Editing a Minibinder Against a PadR Domain Protein

The target was a transcription regulator PadR N-terminal domain-containing protein from Pyrodictiaceae.

Target sequence: MASQALEMRARYMVLLLLAEGPKTGYELIKRIRSALGEVGAAASPGTVYPVLRSLEEEGFIEASEEPHGARQRKVYRITRRGLEQLLRMVNRGLHVIEAAIRLHIDAARGLARVEPGGELRPLLEETVERLERIEELTESLIEALRGILAAVPTA

Starting minibinder sequence: SDLLKEFGVDPDDPNNDAKNFIFFLDNLFFIYNMGYEEEAEEFIRLFRETGGDPRALADFFEEFLRRHQ

Predicted structure:
Amino acid sequence: MASQALEMRARYMVLLLLAEGPKTGYELIKRIRSALGEVGAAASPGTVYPVLRSLEEEGFIEASEEPHGARQRKVYRITRRGLEQLLRMVNRGLHVIEAAIRLHIDAARGLARVEPGGELRPLLEETVERLERIEELTESLIEALRGILAAVPTA
Amino acid sequence: SDLLKEFGVDPDDPNNDAKNFIFFLDNLFFIYNMGYEEEAEEFIRLFRETGGDPRALADFFEEFLRRHQ
């Protein structure tokens, strides 16, 4: 059994992916590995299927049989309760991202105080470029959430 | 059984900083999701103070789990 923290991450990833639309357990494992790269390598039937069972028991997802060629496949989909839970988890995940960014800001301030040599220029430039890409993604997320807010009744 | 082993973190590997940071973030996410904001702040301070030492982080998280079971 994966640790409680790894289980929590897997629950979050499963709900995120099912918010895109229904998926099989196999598709979920594949997508988690793709999305997390090296840190997602632990995603496997042995780690993901217990999470799916737990989420289903809690009413956050549901399963149904769907045709796949001449056979049937078990397909999972997120429920309304699951979407509400996902929103809470997204908010908590954004707290983690904020903490990570704050730690990186502290490190940058430390680096500035020691006046790094010119040999670090390529790494610094790469770092800035990556941060600029993250900024673009953040702006896209904000725009998506604002679109959702516009559809929600104000009162 | 061992928290570090479950995350694939070798505490004696000097080139393990990315895995140590992901280990920290995953555990921090759990603490926040359980609603323990004060302990999340303490965990962040521990990360800063130890430079992300995986043994220190694991000890903290194991104590956190024991405290809240």

All structures were computer models of the binder with its target, and all binding outcomes were predictions drawn from them, not measurements.

Trial 1. The first edit changed binder glutamate 37 to phenylalanine, in helix 3, where the glutamate had no lasting contact with the target. Set against the starting design, the variant was predicted to bind better, and it became the template, the best design so far. Phe37 lay against target Arg92 and His95, while binder Phe29 and Tyr32 stopped packing on Arg92. Aromatic rings suit the flat faces of arginine and histidine, which probably made this idle position useful.

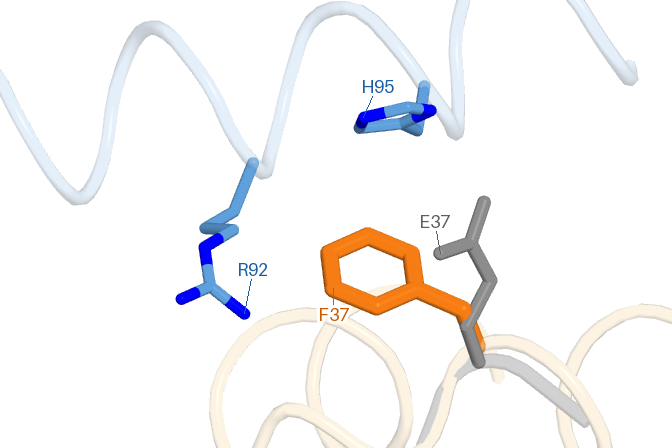
Glutamate 37 to phenylalanine beside target Arg92 and His95, with the old side chain gray, the new one orange and target residues blue. Here and below, any dashes link polar atoms that lie close in one sampled model; a bond that most other predictions lack is treated as absent in the text.

Trial 2. Three edits fell in helix 2: lysine 19 to serine, leucine 25 to phenylalanine and aspartate 26 to phenylalanine. Lys19 and Asp26 had formed salt bridges with target Glu38 and Arg9, respectively, and Leu25 had touched target Val96. With these edits, modeled binding would be severely compromised. No reliable complex emerged. Lost charge pairing or crowding by the rings could have been responsible.

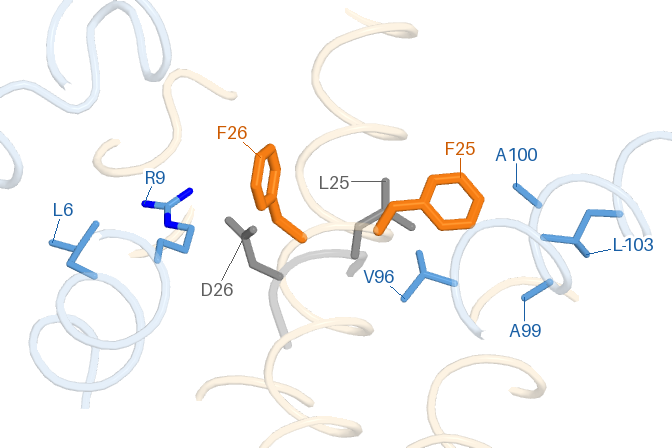
Leucine 25 and aspartate 26, each to phenylalanine, near target Arg9, Val96 and Ala100.

Trial 3. Phenylalanine 29 was changed to tyrosine in helix 2, where it had nestled among target Met8, Tyr12, Met89, Gly93 and Val96. As a result, predicted affinity decreased, and the template was kept. Tyr29 reached Arg92 but lost Tyr12 and Met89. This largely nonpolar pocket probably accommodated the added hydroxyl poorly.

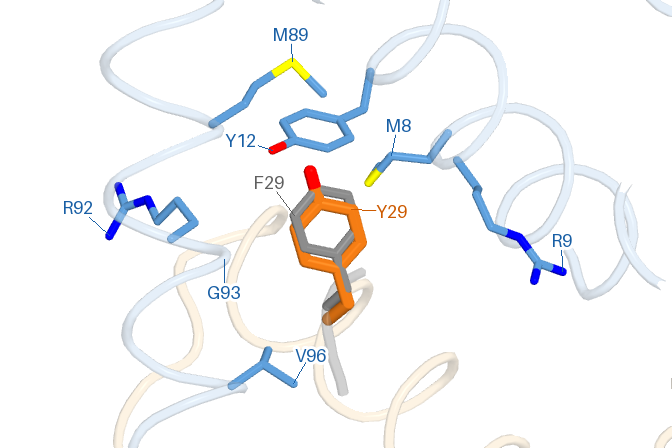
Phenylalanine 29 to tyrosine among target Met8, Tyr12, Met89, Arg92, Gly93 and Val96.

Trial 4. Phenylalanine 7 was changed to tryptophan in helix 1, and phenylalanine 61 to tyrosine in helix 4. The old rings had rested on target Leu6 and Ala5, respectively. The model suggested that the pair left affinity far lower than before, and both edits were dropped. The binder had no dependable placement, so there were no contacts to explain why.

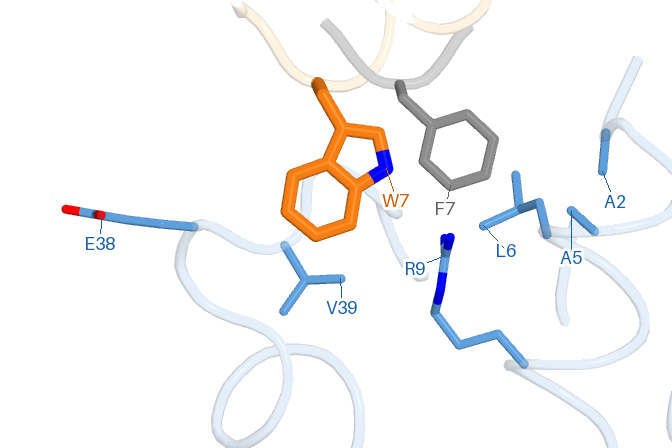
Phenylalanine 7 to tryptophan near target Ala5, Leu6 and Val39.

Trial 5. The edits were leucine 3 to glutamate, phenylalanine 37 to tryptophan and leucine 65 to valine. Phe37 had covered target Arg92 and His95, Leu65 had grazed target Gln4, and Leu3 had made no persistent contact. The combination appeared to impair predicted binding greatly and was discarded. The complex could not be modeled with confidence. Tryptophan may have been too large, or the leucines may have supported the binder's own fold.

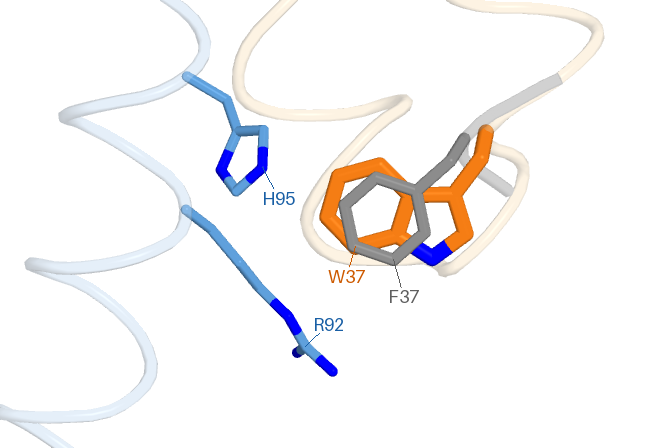
Phenylalanine 37 to tryptophan beside target Arg92 and His95.

Trial 6. Phenylalanine 7, which lay on target Leu6, was changed to methionine, and phenylalanine 29, in the pocket around target Tyr12 and Val96, to proline. In the prediction, this binder badly underperformed the template, with no trustworthy bound arrangement. Proline lacks the backbone amide hydrogen that a helix needs and could hardly fill the pocket, making it the likelier cause, though it was not tested alone.

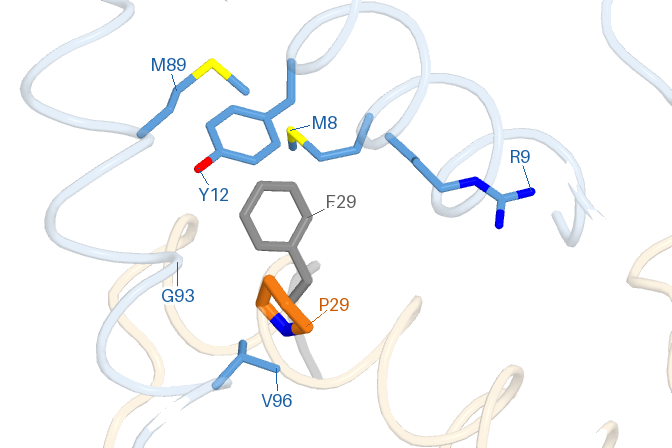
Phenylalanine 29 to proline, overlaid on the template's pose, near target Met8, Tyr12 and Val96.

Trial 7. Phenylalanine 61, which leaned on target Ala5, was changed to valine. Compared with the template, the variant's computed binding was inferior. Val61 no longer held the target. Binder Phe7 shifted from target Leu6 to Val39, and binder Asn27 gained a hydrogen bond to target Arg9, but binder Phe29 lost target Met8. Valine was probably too short to reach Ala5, and the rearrangement did not compensate.

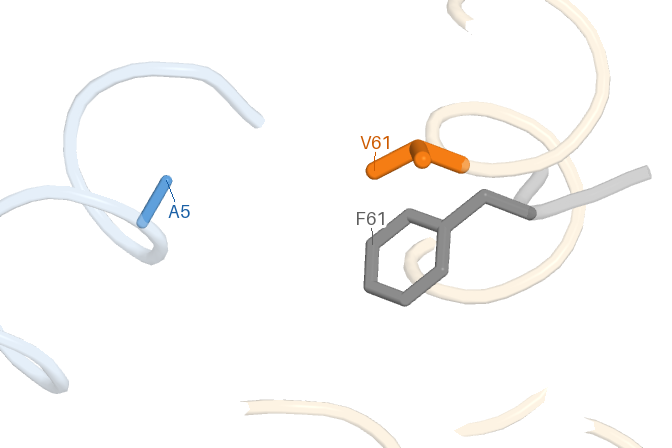
Phenylalanine 61 to valine near target Ala5.

Trial 8. In helix 2, phenylalanine 21 was changed to tryptophan and asparagine 33 to glutamine. Phe21 had contacted target Ala100 and His104, and Asn33 target Met8 and Arg92. With both edits made, modeled binding would be improved, so this variant became the template. Trp21 kept its partners and added Leu103. Gln33 packed against Met8 and Met89, hydrogen-bonded to the Met89 backbone, and used its own backbone to bond with Arg92. Neighboring binder residues gave up some contacts with Met89 and Arg92. Greater reach plausibly helped at either position, but the contributions were not separated.

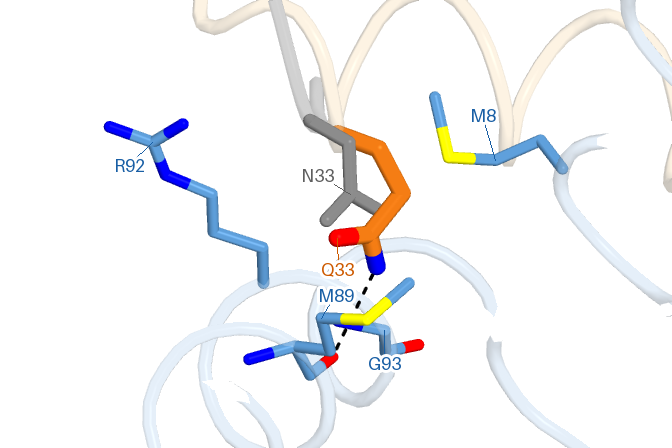
Asparagine 33 to glutamine among target Met8, Met89, Arg92 and Gly93.

Trial 9. Leucine 3 was changed to phenylalanine and leucine 28 to proline. Leu3 had brushed target Ala2, while Leu28 had sat against target Val96. Predicted affinity fell sharply as a result, and neither edit was kept. No convincing complex formed in the model. A proline within helix 2 could have distorted the main binding helix, although the edit at position 3 may also have contributed.

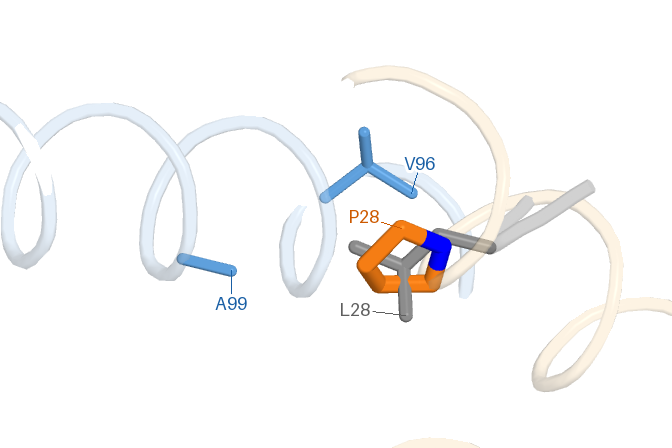
Leucine 28 to proline, overlaid on the template's pose, near target Val96 and Ala99.

Trial 10. The edits were asparagine 27 to valine, phenylalanine 30 to tyrosine and phenylalanine 61 to tyrosine. Asn27 had only skimmed target Ala5, Phe61 had packed against it, and Phe30 had spanned target Gln4, Ala5 and Met8. The model suggested that affinity ended higher than before, and all three edits entered the template. Val27 and Tyr30 kept the old contacts, while Tyr61 added a hydrogen bond to the Ala5 backbone. Binder Phe7 also gained Ala5, though binder Glu41 lost a salt bridge to target Arg102. The new hydrogen bond was a plausible but unisolated source of the gain, since the same tyrosine had been part of the unsuccessful pair in trial 4.

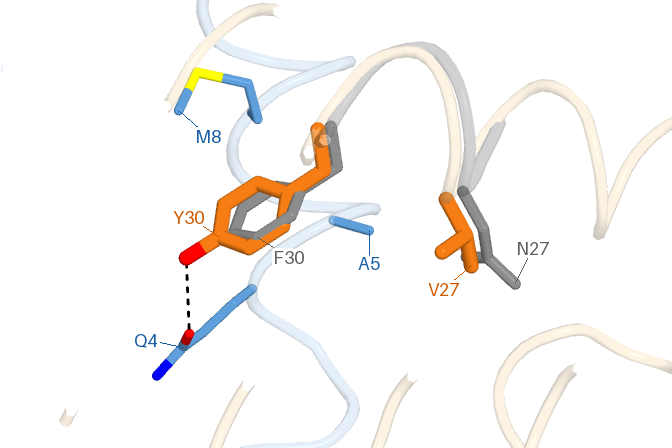
Phenylalanine 30 to tyrosine and asparagine 27 to valine beside target Gln4, Ala5 and Met8.

Trial 11. Phenylalanine 7 was changed to tryptophan and methionine 34 to glutamine. Phe7 had rested on target Ala5 and Leu6, and Met34 had lightly touched target Met8 and Arg92. The edits appeared to have little effect on predicted binding, so the template stood. Trp7 extended to Ser3, and Gln34 remained peripheral. Tryptophan was tolerated here, which suggested that the loss in trial 4 depended on the accompanying sequence.

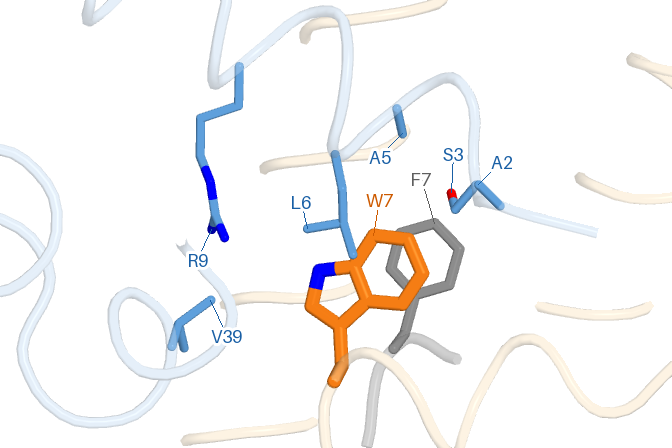
Phenylalanine 7 to tryptophan near target Ser3, Ala5 and Leu6.

Trial 12. Leucine 25 was changed to asparagine and leucine 28 to phenylalanine. Leu25 had lain just within reach of target Val96 and Ala100, and Leu28 had pressed on Val96. The binder bearing these edits fell far short of the template in the prediction, and its position on the target was uncertain. A polar amide and a bulky ring may each have fitted this hydrophobic surface less well than leucine.

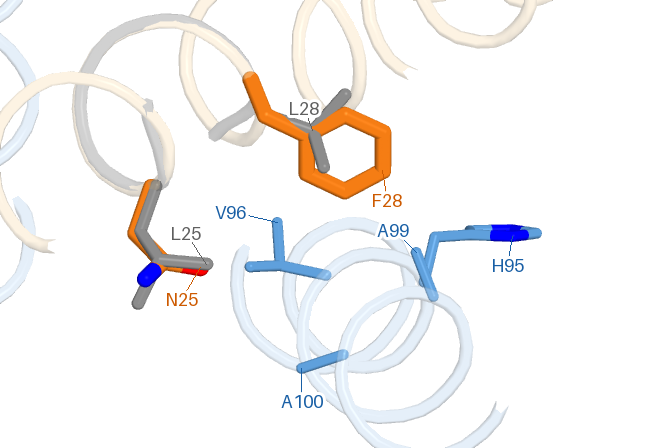
Leucine 28 to phenylalanine and leucine 25 to asparagine, overlaid on the template's pose, near target Val96, Ala99 and Ala100.

Trial 13. Phenylalanine 24, which contacted target Leu103, was changed to isoleucine, and leucine 28, on target Val96, to methionine. Set against the template, the variant's predicted binding was much inferior. Met28 still met Val96, but Ile24 lost Leu103. Gains elsewhere, including binder Ile44 on Leu103 and the restored salt bridge from binder Glu41 to target Arg102, did not offset the change. The missing ring was a likely cause, though methionine could not be excluded.

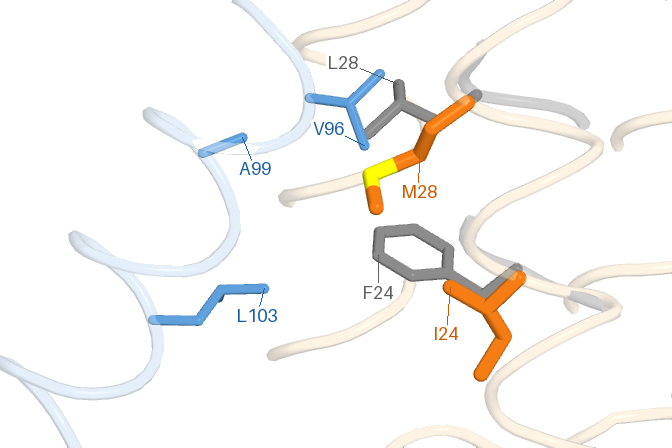
Leucine 28 to methionine and phenylalanine 24 to isoleucine near target Val96, Ala99 and Leu103.

Trial 14. Phenylalanine 7 to tryptophan and methionine 34 to glutamine were combined with glutamate 38 to lysine. Phe7 had touched target Ala5 and Leu6, Met34 had grazed target Met8 and Arg92, and binder Glu38 had no stable partner on the target. With these edits, modeled binding would be essentially untouched, and none was adopted. Each new residue behaved like its predecessor, and binder Glu6 gained target Leu6. The charge reversal probably mattered little because position 38 lay outside the interface.

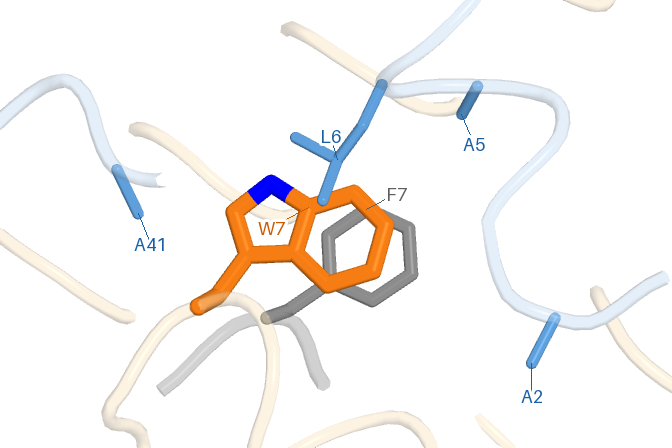
Phenylalanine 7 to tryptophan near target Ala2, Ala5 and Leu6.

Trial 15. Leucine 3 was changed to phenylalanine and, in helix 3, isoleucine 44 to leucine and phenylalanine 47 to histidine. The old residues had packed against target Ala2, Ala99 and Leu103, respectively. Computed affinity decreased steeply, and the template was retained. Leu44 kept Ala99, but Phe3 only brushed Ser3 and His47 scarcely reached Leu103. Binder Arg48 also lost Leu103, and binder Phe7 lost Ala5. As in trial 13, poorer cover of Leu103 may have been costly, though the other edits could have shared the blame.

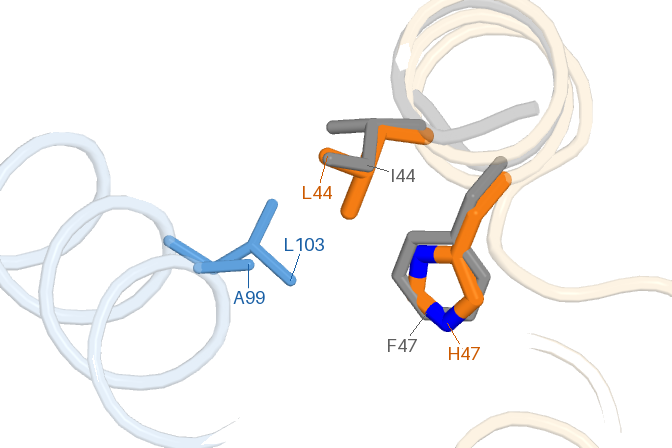
Isoleucine 44 to leucine and phenylalanine 47 to histidine beside target Ala99 and Leu103.

Trial 16. Aspartate 26 was changed to phenylalanine and glutamine 33 to leucine. Asp26 had paired with target Arg9, and Gln33 had engaged target Met8, Met89 and Arg92. The model suggested that affinity was left far below the template's, and it gave no credible complex. The new side chains could form neither the Arg9 salt bridge nor the Met89 hydrogen bond. Phe26 had also featured in trial 2, which pointed to the salt bridge without proving its importance.

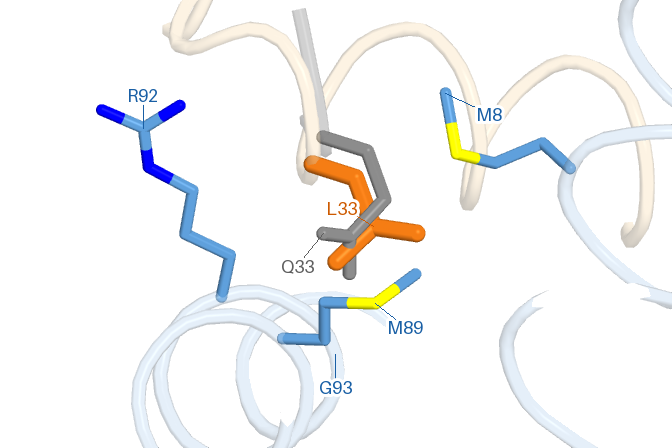
Glutamine 33 to leucine, overlaid on the template's pose, near target Met8, Met89 and Arg92.

Trial 17. Lysine 19 was changed to glutamine and tyrosine 30 back to phenylalanine. Lys19 had only faintly contacted target Glu38, while Tyr30 had covered target Gln4, Ala5 and Met8. The pair appeared to make no real difference to predicted binding and was not carried forward. Gln19 made no regular contact, and Phe30 kept the tyrosine's partners. The ring at position 30 therefore seemed to matter more than its hydroxyl.

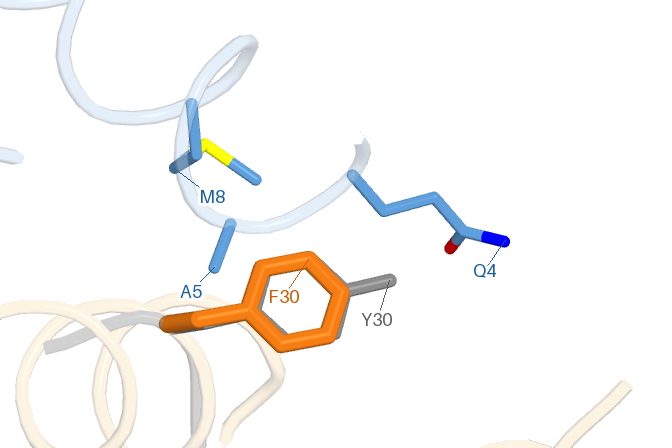
Tyrosine 30 to phenylalanine beside target Gln4, Ala5 and Met8.

The best design was the template from trial 10, which had a confidently modeled interface and was predicted to bind far better than the start. It carried Trp21, Val27, Tyr30, Gln33, Phe37 and Tyr61.

Final sequence: SDLLKEFGVDPDDPNNDAKNWIFFLDVLFYIYQMGYFEEAEEFIRLFRETGGDPRALADFYEEFLRRHQ

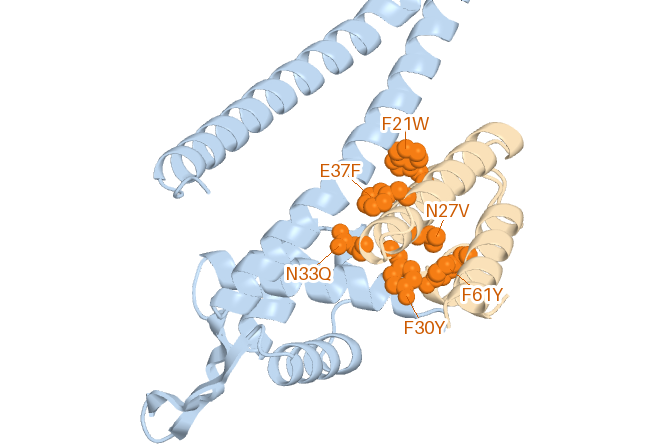
The final complex, with the target pale blue, the binder pale orange and the side chains that differ from the start as orange spheres.

Overall, the predictions favored a hydrophobic face on binder helix 2, flanked by aromatic rings. They favored Phe29 in the pocket of target Met8, Tyr12, Gly93 and Val96, with Leu25 and Leu28 near Val96. Binder Trp21, Phe24 and Phe47 covered target Leu103, and binder Phe37 lay against target His95. Around target Ala5, the preferred binder residues were aromatic: phenylalanine or tryptophan at 7, phenylalanine or tyrosine at 30, and tyrosine at 61.

The favored polar residues had specific partners: binder Asp26 with target Arg9, Gln33 with the target Met89 backbone, and Tyr61 with the target Ala5 backbone. Binder Arg48 also paired with target Asp106, although it was never edited. Positions 19, 34 and 38 tolerated the polar replacements made in the later template.

The predictions argued most directly against tyrosine at 29 and valine at 61. From combined edits, and so less certainly, they also disfavored proline in helix 2, replacing the leucines at 3, 25 and 28, losing the phenylalanines beside target Leu103, and putting nonpolar side chains at 26 and 33.